# Designing a minibinder against an ATPase with chaperone activity

The target is an ATPase with chaperone activity from Pseudomonadota.

Target sequence: MADDYQIEIPPSFTALYTDARHRLTVPLAWLRERYEVCEDLAQQLIESAQHIHHDLGVPQHEVLQRMQAGLLTPEAGFDAAQGRWVLLRLTELLGWGWDWERG

Starting binder sequence: SEKRRLERRIAVLKIVIPILKYLLENIPPKYDPKGREALKEELKEMIKRLERELERTIRRLREAQ

Predicted complex (target, then binder):
């Protein structure tokens, strides 16, 4: 029930599953579920990313690159677009400057 | 709904825990190799805390009728 039309899915996430005519290529319920998982995942990774960077001394870029590698494992069930979205969202939440053009 | 919220949390934890284990196993030695082992214990404790939460969340989902 949850009134799914009231849950705001960011355009950046919707665009991952939209064709050239701006129509969804997946069911809306599926899109919402995937978005909610991806957002919650990004939020959960904040603490560990900060610990690895600040306490273990790993540079910000390296932390994100290694988290990306973990997200792309088959066990995660994510495609590459979802994994990239999670990392961009995580970078935003952390306030870290990730340069995706180099990557 | 509570059931959907618990299911989502379980899905997230099942993804996060392997990511953190991968990170723990793959920190290059060049990043503070002499102090790295002691600091890795905190990451190990984060993983254990999340594993306990996963168990509790699964139990709560099973108890939700």
């Amino acid at each position: 029930m949850a009134d799914d039309y009231q849950i705001e899915i960011p355009p950046s996430f919707t665009a991952l599953y939209t064709d050239a005519r701006h129509r969804l290529t997946v069911p809306l319920a599926w899109l919402r579920e995937r978005y909610e998982v991806c957002e919650d995942l990004a939020q959960q990774l904040i603490e560990s990313a900060q610990h690895i960077h600040h306490d273990l001394g790993v540079p910000q870029h390296e932390v994100l690159q290694r988290m990306q590698a973990g997200l792309l494992t088959p066990e995660a069930g994510f495609d590459a677009a979802q994994g990239r979205w999670v990392l961009l969202r995580l970078t935003e939440l952390l306030g870290w400057g990730w340069d995706w053009e180099r990557g | 709904s509570e059931k959907r919220r618990l299911e989502r949390r379980i899905a997230v934890l099942k993804i996060v825990i392997p990511i953190l284990k991968y990170l723990l196993e793959n920190i290059p030695p060049k990043y503070d190799p002499k102090g790295r082992e002691a600091l890795k214990e905190e990451l190990k404790e984060m993983i254990k805390r999340l594993e306990r939460e996963l168990e509790r969340t699964i139990r709560r989902l099973r108890e939700a009728q």

Every structure and every effect of a substitution described here comes from computational prediction, not from measurement.

## The binder's two helices

Q: The starting binder is our template, the best design so far. Its Met46, in helix 2, rests against target Glu47, Ser48 and His51. Could p.Met46His cost the binder some of its grip?

A: Yes, the predicted grip loosens, so the template stays. His46 only grazes the target, and binder Arg49 loses its salt bridge to target Glu47. A polar ring probably covers this surface less well than methionine.

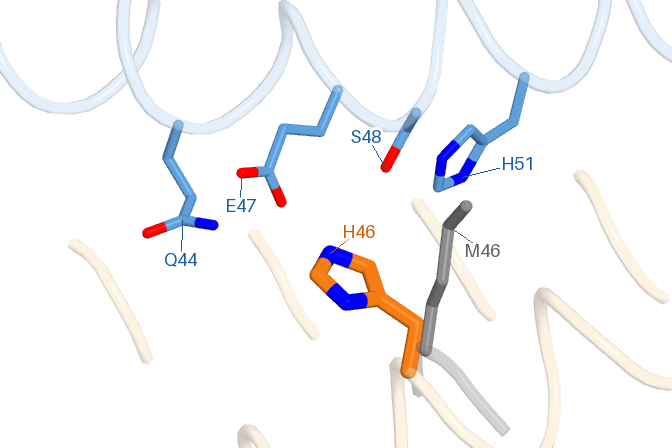
Substitution p.Met46His, with the old side chain gray, the new one orange, and target Gln44, Glu47, Ser48 and His51 blue. Dashes in these pictures mark polar contacts in a single prediction; the text follows the consensus of the predictions, so the two can differ.

Q: Binder Tyr22 lies on target Ala69 and Gly70, Leu23 on target Arg66 and Met67, and Glu42 on target His51; binder Glu45 has no steady partner. What do p.Tyr22Trp, p.Leu23Met, p.Glu42Ala and p.Glu45Arg together mean for target engagement?

A: Weaker engagement is predicted, and the design is dropped. Trp22 shifts to target Arg66 and Ala69, Met23 adds target Ile52, and Ala42 meets target Leu56, while binder Ile15 leaves target Ala76. These contacts single out no cause.

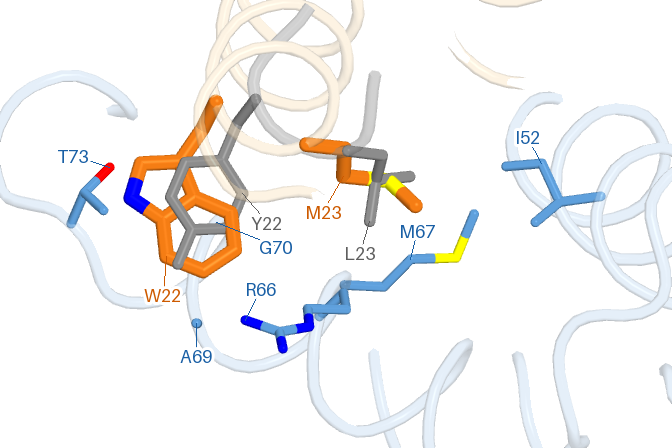
Substitutions p.Tyr22Trp and p.Leu23Met beside target Ile52, Arg66, Met67, Ala69 and Gly70.

Q: Binder Ile15 nestles among target Leu41, Ala76 and Phe78, and binder Leu39 touches target Leu56. Is p.Ile15Trp with p.Leu39Met a gain, a loss or neutral for binding?

A: A predicted loss, so neither is kept. Trp15 adds target Gly77 and Met39 adds target Val58, yet more contact need not mean better fit. Tryptophan may be too bulky for this nonpolar patch.

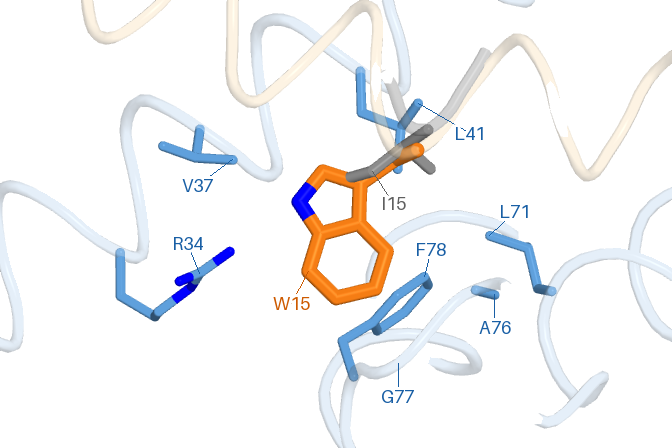
Substitution p.Ile15Trp among target Leu41, Ala76, Gly77 and Phe78.

Q: Binder Arg49 pairs with target Glu47 and Leu50 brushes target Gln44, while binder Leu13 and Arg36 lack steady contacts. Does combining p.Leu13His, p.Arg36Met, p.Arg49Lys and p.Leu50Thr weaken the interaction?

A: Yes, the modelled interaction weakens, and the template stands. His13 hydrogen-bonds to target Gln44 as binder Arg9 loses that bond, and Lys49 finds no partner. Replacing two leucines with polar residues might also unsettle the binder's own packing.

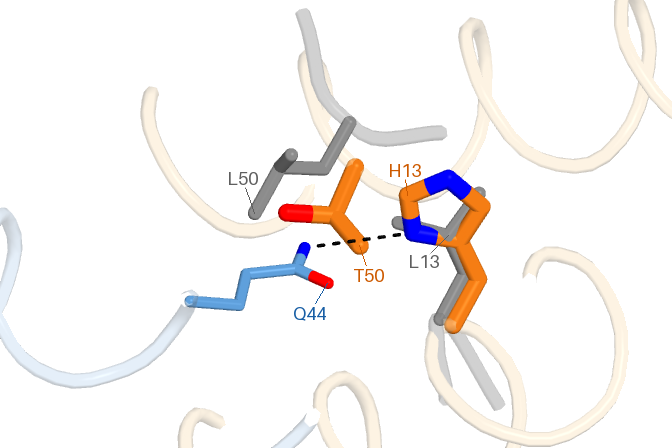
Substitutions p.Leu13His and p.Leu50Thr near target Gln44.

Q: Binder Arg9 hydrogen-bonds to target Gln44, whereas binder Lys40 makes no lasting contact. Would you judge that p.Arg9Asn with p.Lys40Val damages binding?

A: It does; predicted binding suffers greatly, and both are discarded. The binder can no longer be placed reliably on the target, so there are no new contacts to interpret. Asparagine and valine both favor helices less than the residues they replace, which may contribute.

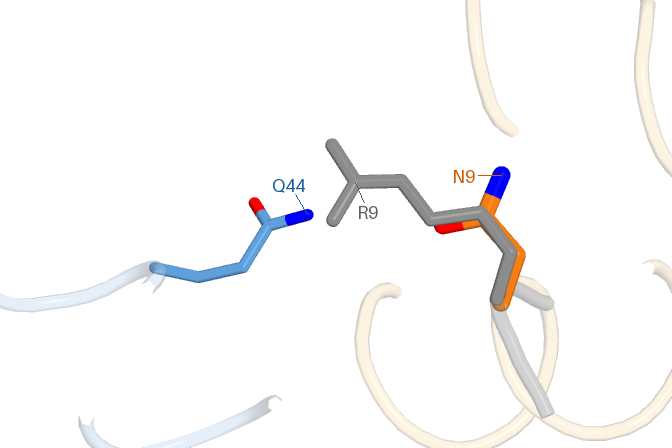
Substitution p.Arg9Asn near target Gln44.

## Target Leu56 and the acidic patch

Q: Binder Gly35, in helix 2, has no side chain and no steady target contact. Could p.Gly35Leu loosen the binder's grip?

A: No, the predicted grip tightens, and this design becomes the template. Leu35 settles against target Leu56, and binder Leu39 now reaches target Ile52. This lone substitution earns the credit, probably by burying nonpolar surface and perhaps by steadying the helix.

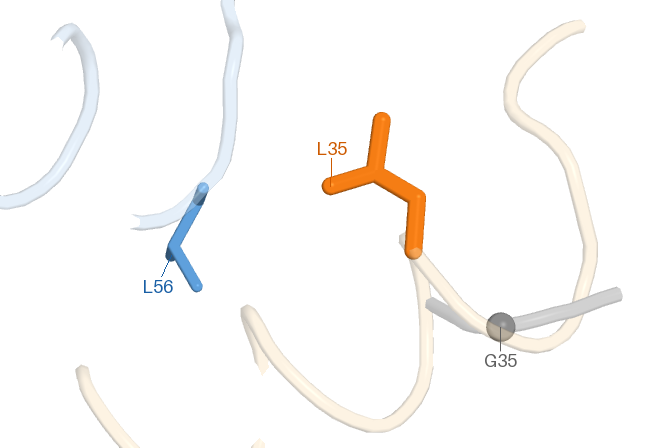
Substitution p.Gly35Leu beside target Leu56, with the old binder laid onto the new pose.

Q: Binder Arg8, in helix 1, lies along target Glu36 and forms salt bridges with it and target Asp40. What do you predict p.Arg8Lys does to engagement?

A: Engagement is expected to weaken, so arginine stays. Lys8 keeps both salt bridges but loses the packing against target Glu36. Charge alone seems insufficient; arginine's broad, flat tip may supply a fit that lysine cannot.

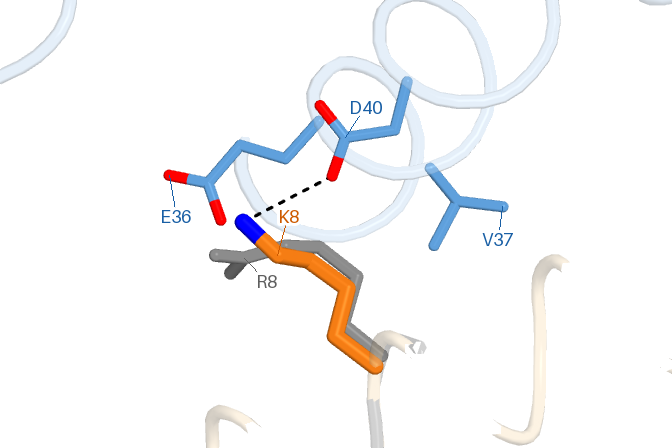
Substitution p.Arg8Lys facing target Glu36, Val37 and Asp40.

Q: Binder Asn26, in the loop, lightly touches target Arg66, and binder Leu35 covers target Leu56. How would you label p.Asn26Ser with p.Leu35Val: gain, loss or neutral?

A: A loss in computed binding, and neither is retained. Ser26 hydrogen-bonds to target Arg66, but binder Pro28 slips off that residue, and Val35 scarcely reaches target Leu56. Valine may be too short, though the loop substitution could share the blame.

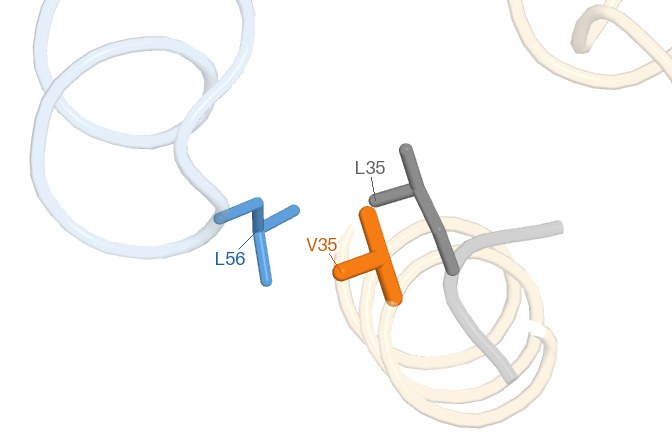
Substitution p.Leu35Val beside target Leu56.

## Around target Ser48, His51 and Arg66

Q: Binder Ala11 skims target Val37, Leu20 skims target Ser48, and Met46 rests on target Ser48 and His51. Do p.Ala11Glu, p.Leu20His and p.Met46Phe weaken the interaction?

A: No, the predicted interaction tightens greatly, and all three enter the template. Glu11 forms a salt bridge with target Arg34 and leans on target Val37. His20 hydrogen-bonds to target Ser48, and Phe46 spreads across target Glu47, Ser48 and His51. A complementary charge, a polar partner and a broad ring could each help, but their contributions are not separated.

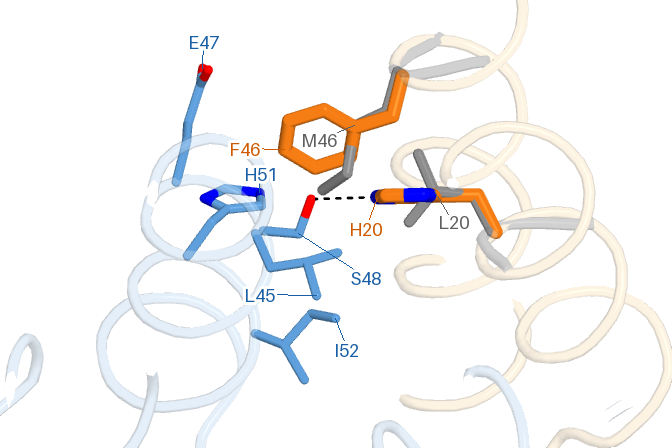
Substitutions p.Met46Phe and p.Leu20His around target Glu47, Ser48 and His51.

Q: Binder Glu42 now hydrogen-bonds to target His51 and touches target Leu56, while binder Leu50 grazes target Gln44. Do you judge p.Glu42Ala with p.Leu50Glu damaging to binding?

A: It isn't; predicted binding improves, and both carry forward. Neither new side chain makes much contact, but binder Val12 gains target Gln44 and binder Val16 gains target Leu45. Helix 1 may seat better, although the local contacts do not explain why.

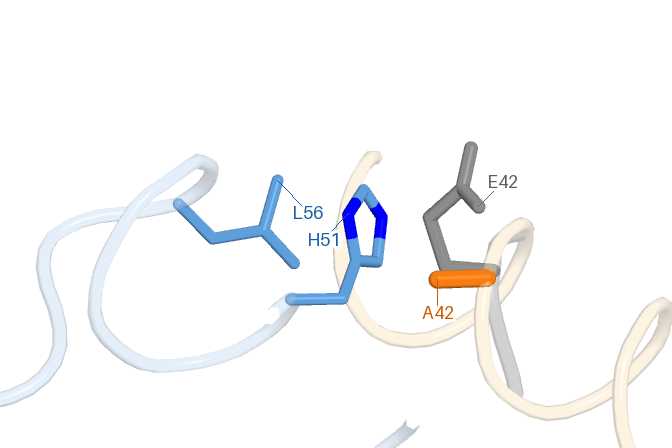
Substitution p.Glu42Ala near target His51 and Leu56.

Q: Binder Ile15 contacts target Leu41 and Phe78, Tyr22 target Ala69 and Gly70, and Leu23 target Arg66 and Met67; binder Glu45 remains unengaged. Could p.Ile15Val, p.Tyr22Trp, p.Leu23Met and p.Glu45Arg cost some grip?

A: No, the modelled grip tightens, giving a new template. Trp22 extends over target Arg66, Ala69, Gly70 and Thr73, plausibly burying more surface. Val15 and Met23 keep their predecessors' partners, and Arg45 just brushes target His51. Three of these substitutions appeared in the unfavorable second design, so their value may depend on Val15 or on the rest of the template.

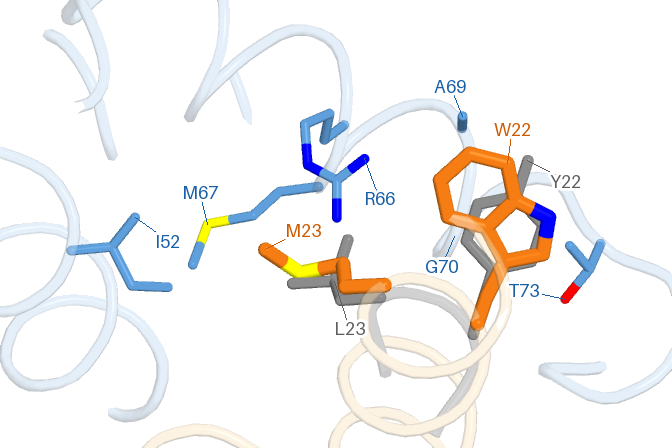
Substitutions p.Tyr22Trp and p.Leu23Met against target Arg66, Met67, Ala69, Gly70 and Thr73.

## Along binder helix 1

Q: Binder Glu11 pairs with target Arg34, Val15 sits on target Leu41 and Phe78, His20 bonds to target Ser48, and Ala38 skims target Leu56. What follows for engagement from p.Glu11Tyr, p.Val15Leu, p.His20Leu and p.Ala38Lys?

A: Engagement is predicted to weaken, and the template holds. Leu15 adds target Ala76 and Lys38 rests on target Leu56, but Tyr11 lacks the salt bridge and Leu20 the hydrogen bond. The added packing probably cannot replace those polar pairings.

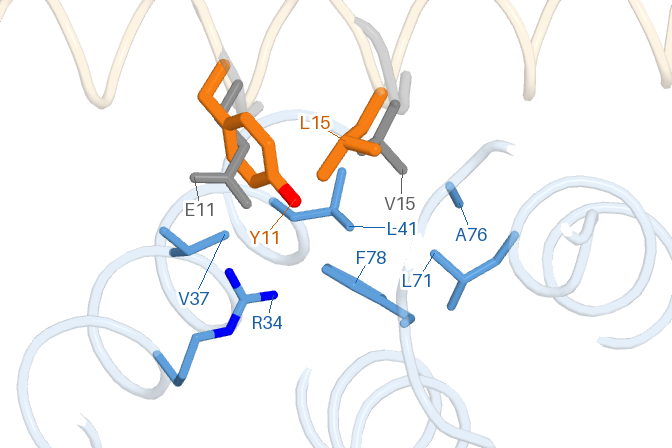
Substitutions p.Val15Leu and p.Glu11Tyr near target Arg34, Val37, Leu41, Ala76 and Phe78.

Q: With binder Glu11 still on target Arg34 and Val37, and binder Val15 on target Leu41 and Phe78, is p.Glu11Arg with p.Val15Met a gain, a loss or neutral?

A: A predicted loss, so both are set aside. Arg11 pairs with target Glu33 instead, while binder Arg4 loses its own bridge to that residue. Met15 adds target Val37. The reversed charge may create competition for one acidic partner, though methionine's length could also matter.

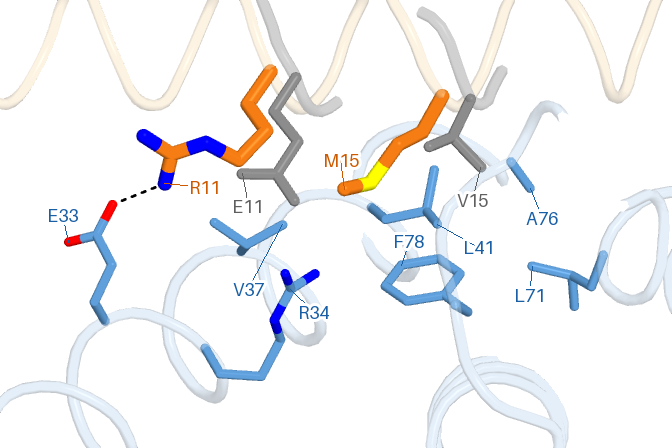
Substitutions p.Val15Met and p.Glu11Arg near target Glu33, Arg34, Val37, Leu41 and Phe78.

Q: Binder Glu11 bridges to target Arg34, and binder Met23 lies against target Arg66 and Met67, with a backbone hydrogen bond to the arginine. Do p.Glu11Asp and p.Met23Tyr weaken the interaction?

A: Yes, the computed interaction weakens, and neither is adopted. Asp11 hardly reaches target Arg34, suggesting that length matters as well as charge. Tyr23 touches target Ile52 and Arg66 but gives up target Met67 and the backbone bond, so either substitution could be responsible.

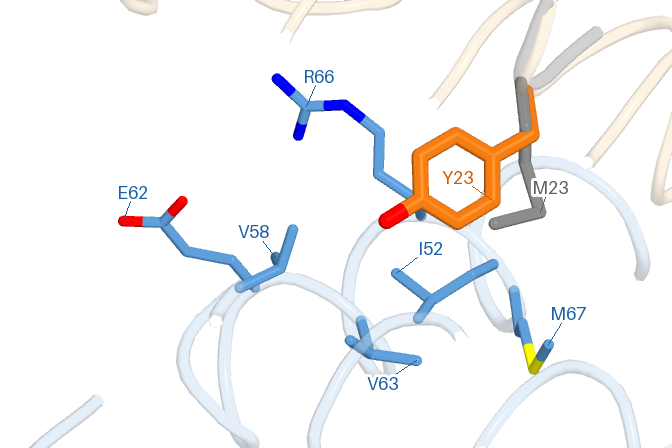
Substitution p.Met23Tyr among target Ile52, Arg66 and Met67.

## Salt bridges and nonpolar surfaces

Q: Binder Arg49, in helix 2, forms a salt bridge with target Glu47. Would you expect p.Arg49Glu to damage binding?

A: It doesn't; predicted binding is about the same, and the template keeps arginine. Glu49 has no steady target contact. The bridge apparently contributes little, perhaps because water competes well for both charges.

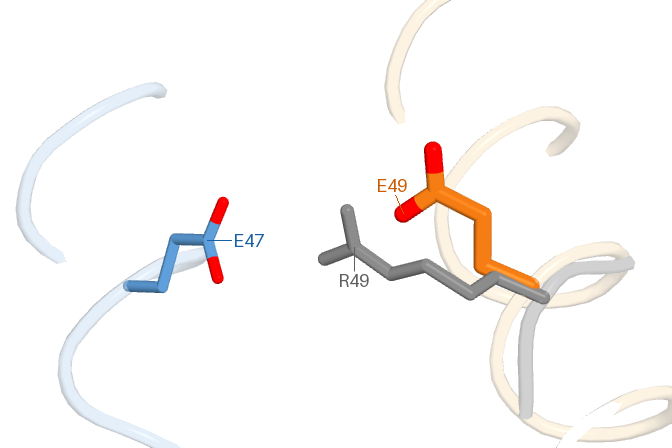
Substitution p.Arg49Glu near target Glu47.

Q: Binder Arg8 bridges to target Glu36 and Asp40, Leu35 covers target Leu56 and Val58, Arg45 grazes target His51, and Phe46 spans target Glu47, Ser48 and His51. Could p.Arg8His, p.Leu35Met, p.Arg45Thr and p.Phe46Ser cost the binder its hold?

A: Yes, the predicted grip loosens greatly, and the design is discarded. His8 keeps its packing but forms no salt bridge, Met35 makes only glancing contact, and Thr45 and Ser46 have no steady partners. Losses at several sites probably add up.

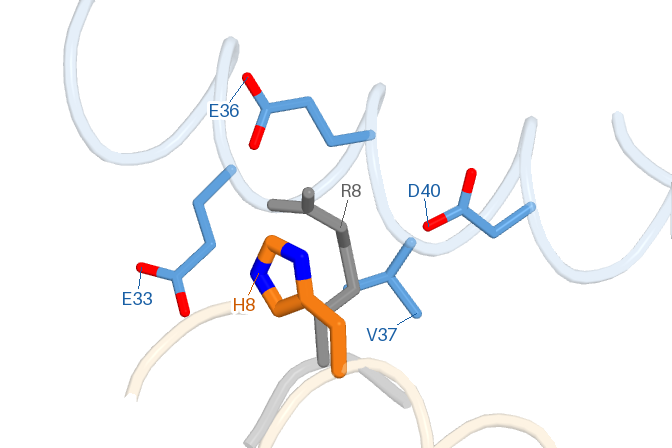
Substitution p.Arg8His facing target Glu33, Glu36, Val37 and Asp40.

Q: Binder Pro18 touches target Glu75 and Ala76; Ile19 sits among target Leu45, Met67, Gly70 and Leu71; and Tyr31 rests on target Val58 and hydrogen-bonds to target Glu62. How do p.Pro18Leu, p.Ile19Trp and p.Tyr31Trp affect engagement?

A: Far weaker engagement is predicted, so the template stays. The new residues keep the old neighbors, but Trp31 lacks the hydrogen bond. Binder Val15 leaves target Phe78, His20 no longer presses on target Ser48, and Met23 loses its backbone bond to target Arg66. Bulky Trp19 may wedge helix 1 away, although it is not tested alone.

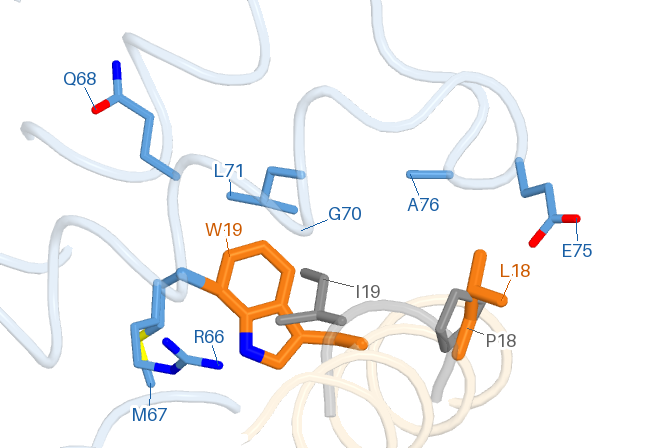
Substitutions p.Ile19Trp and p.Pro18Leu against target Met67, Gly70, Leu71, Glu75 and Ala76.

Q: Binder Val16 contacts target Gln44 and Leu45, Pro18 target Glu75 and Ala76, and Tyr31 target Val58 and Glu62. Do p.Val16Ala, p.Pro18Ala and p.Tyr31Glu amount to a gain, a loss or a neutral change?

A: Roughly neutral for predicted binding, leaving the template unchanged. Both alanines make less contact, while Glu31 forms a salt bridge with target Arg66 and binder Arg8 gains one with target Glu33. New charge pairs may offset the lost packing.

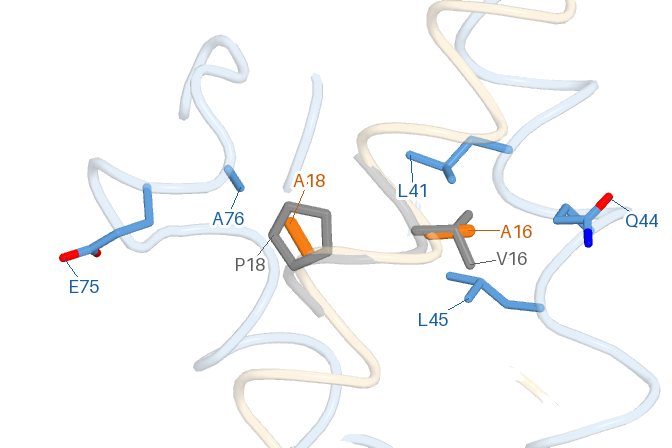
Substitutions p.Val16Ala and p.Pro18Ala near target Leu41, Gln44, Leu45, Glu75 and Ala76.

## The interface as a whole

The best design is the eleventh, with a confidently modelled interface and far better predicted binding than the start. It carries p.Ala11Glu, p.Ile15Val, p.Leu20His, p.Tyr22Trp, p.Leu23Met, p.Gly35Leu, p.Glu42Ala, p.Glu45Arg, p.Met46Phe and p.Leu50Glu.

Final binder sequence: SEKRRLERRIEVLKVVIPIHKWMLENIPPKYDPKLREALKEALKRFIKREERELERTIRRLREAQ

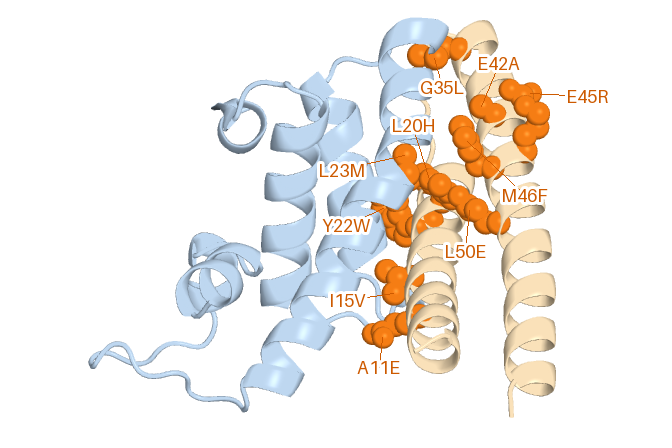
The final complex, with the target pale blue, the binder pale orange and side chains that differ from the start as orange spheres.

Along binder helix 1, the predictions favor charges with enough reach: Arg8 against target Glu36 and Asp40, and Glu11 against target Arg34. They favor compact nonpolar side chains, Val15 and Ile19, on the patch formed by target Leu41, Leu45, Leu71 and Phe78. Binder His20 offers target Ser48 a hydrogen bond, while broad Trp22 and flexible Met23 cover the region around target Arg66.

On helix 2, they favor nonpolar Leu35 over target Leu56 and aromatic Phe46 over target Ser48 and His51. Of these preferences, only Arg8 and Leu35 are isolated by single substitutions; the others are inferred from combinations. The salt bridge from binder Arg49 appears dispensable.

The predictions disfavor lysine at binder position 8 and polar residues at 46. With less certainty, they also argue against shortening or reversing the charge at 11, crowding 15 or 19 with tryptophan, and introducing poor helix formers at 9 and 40.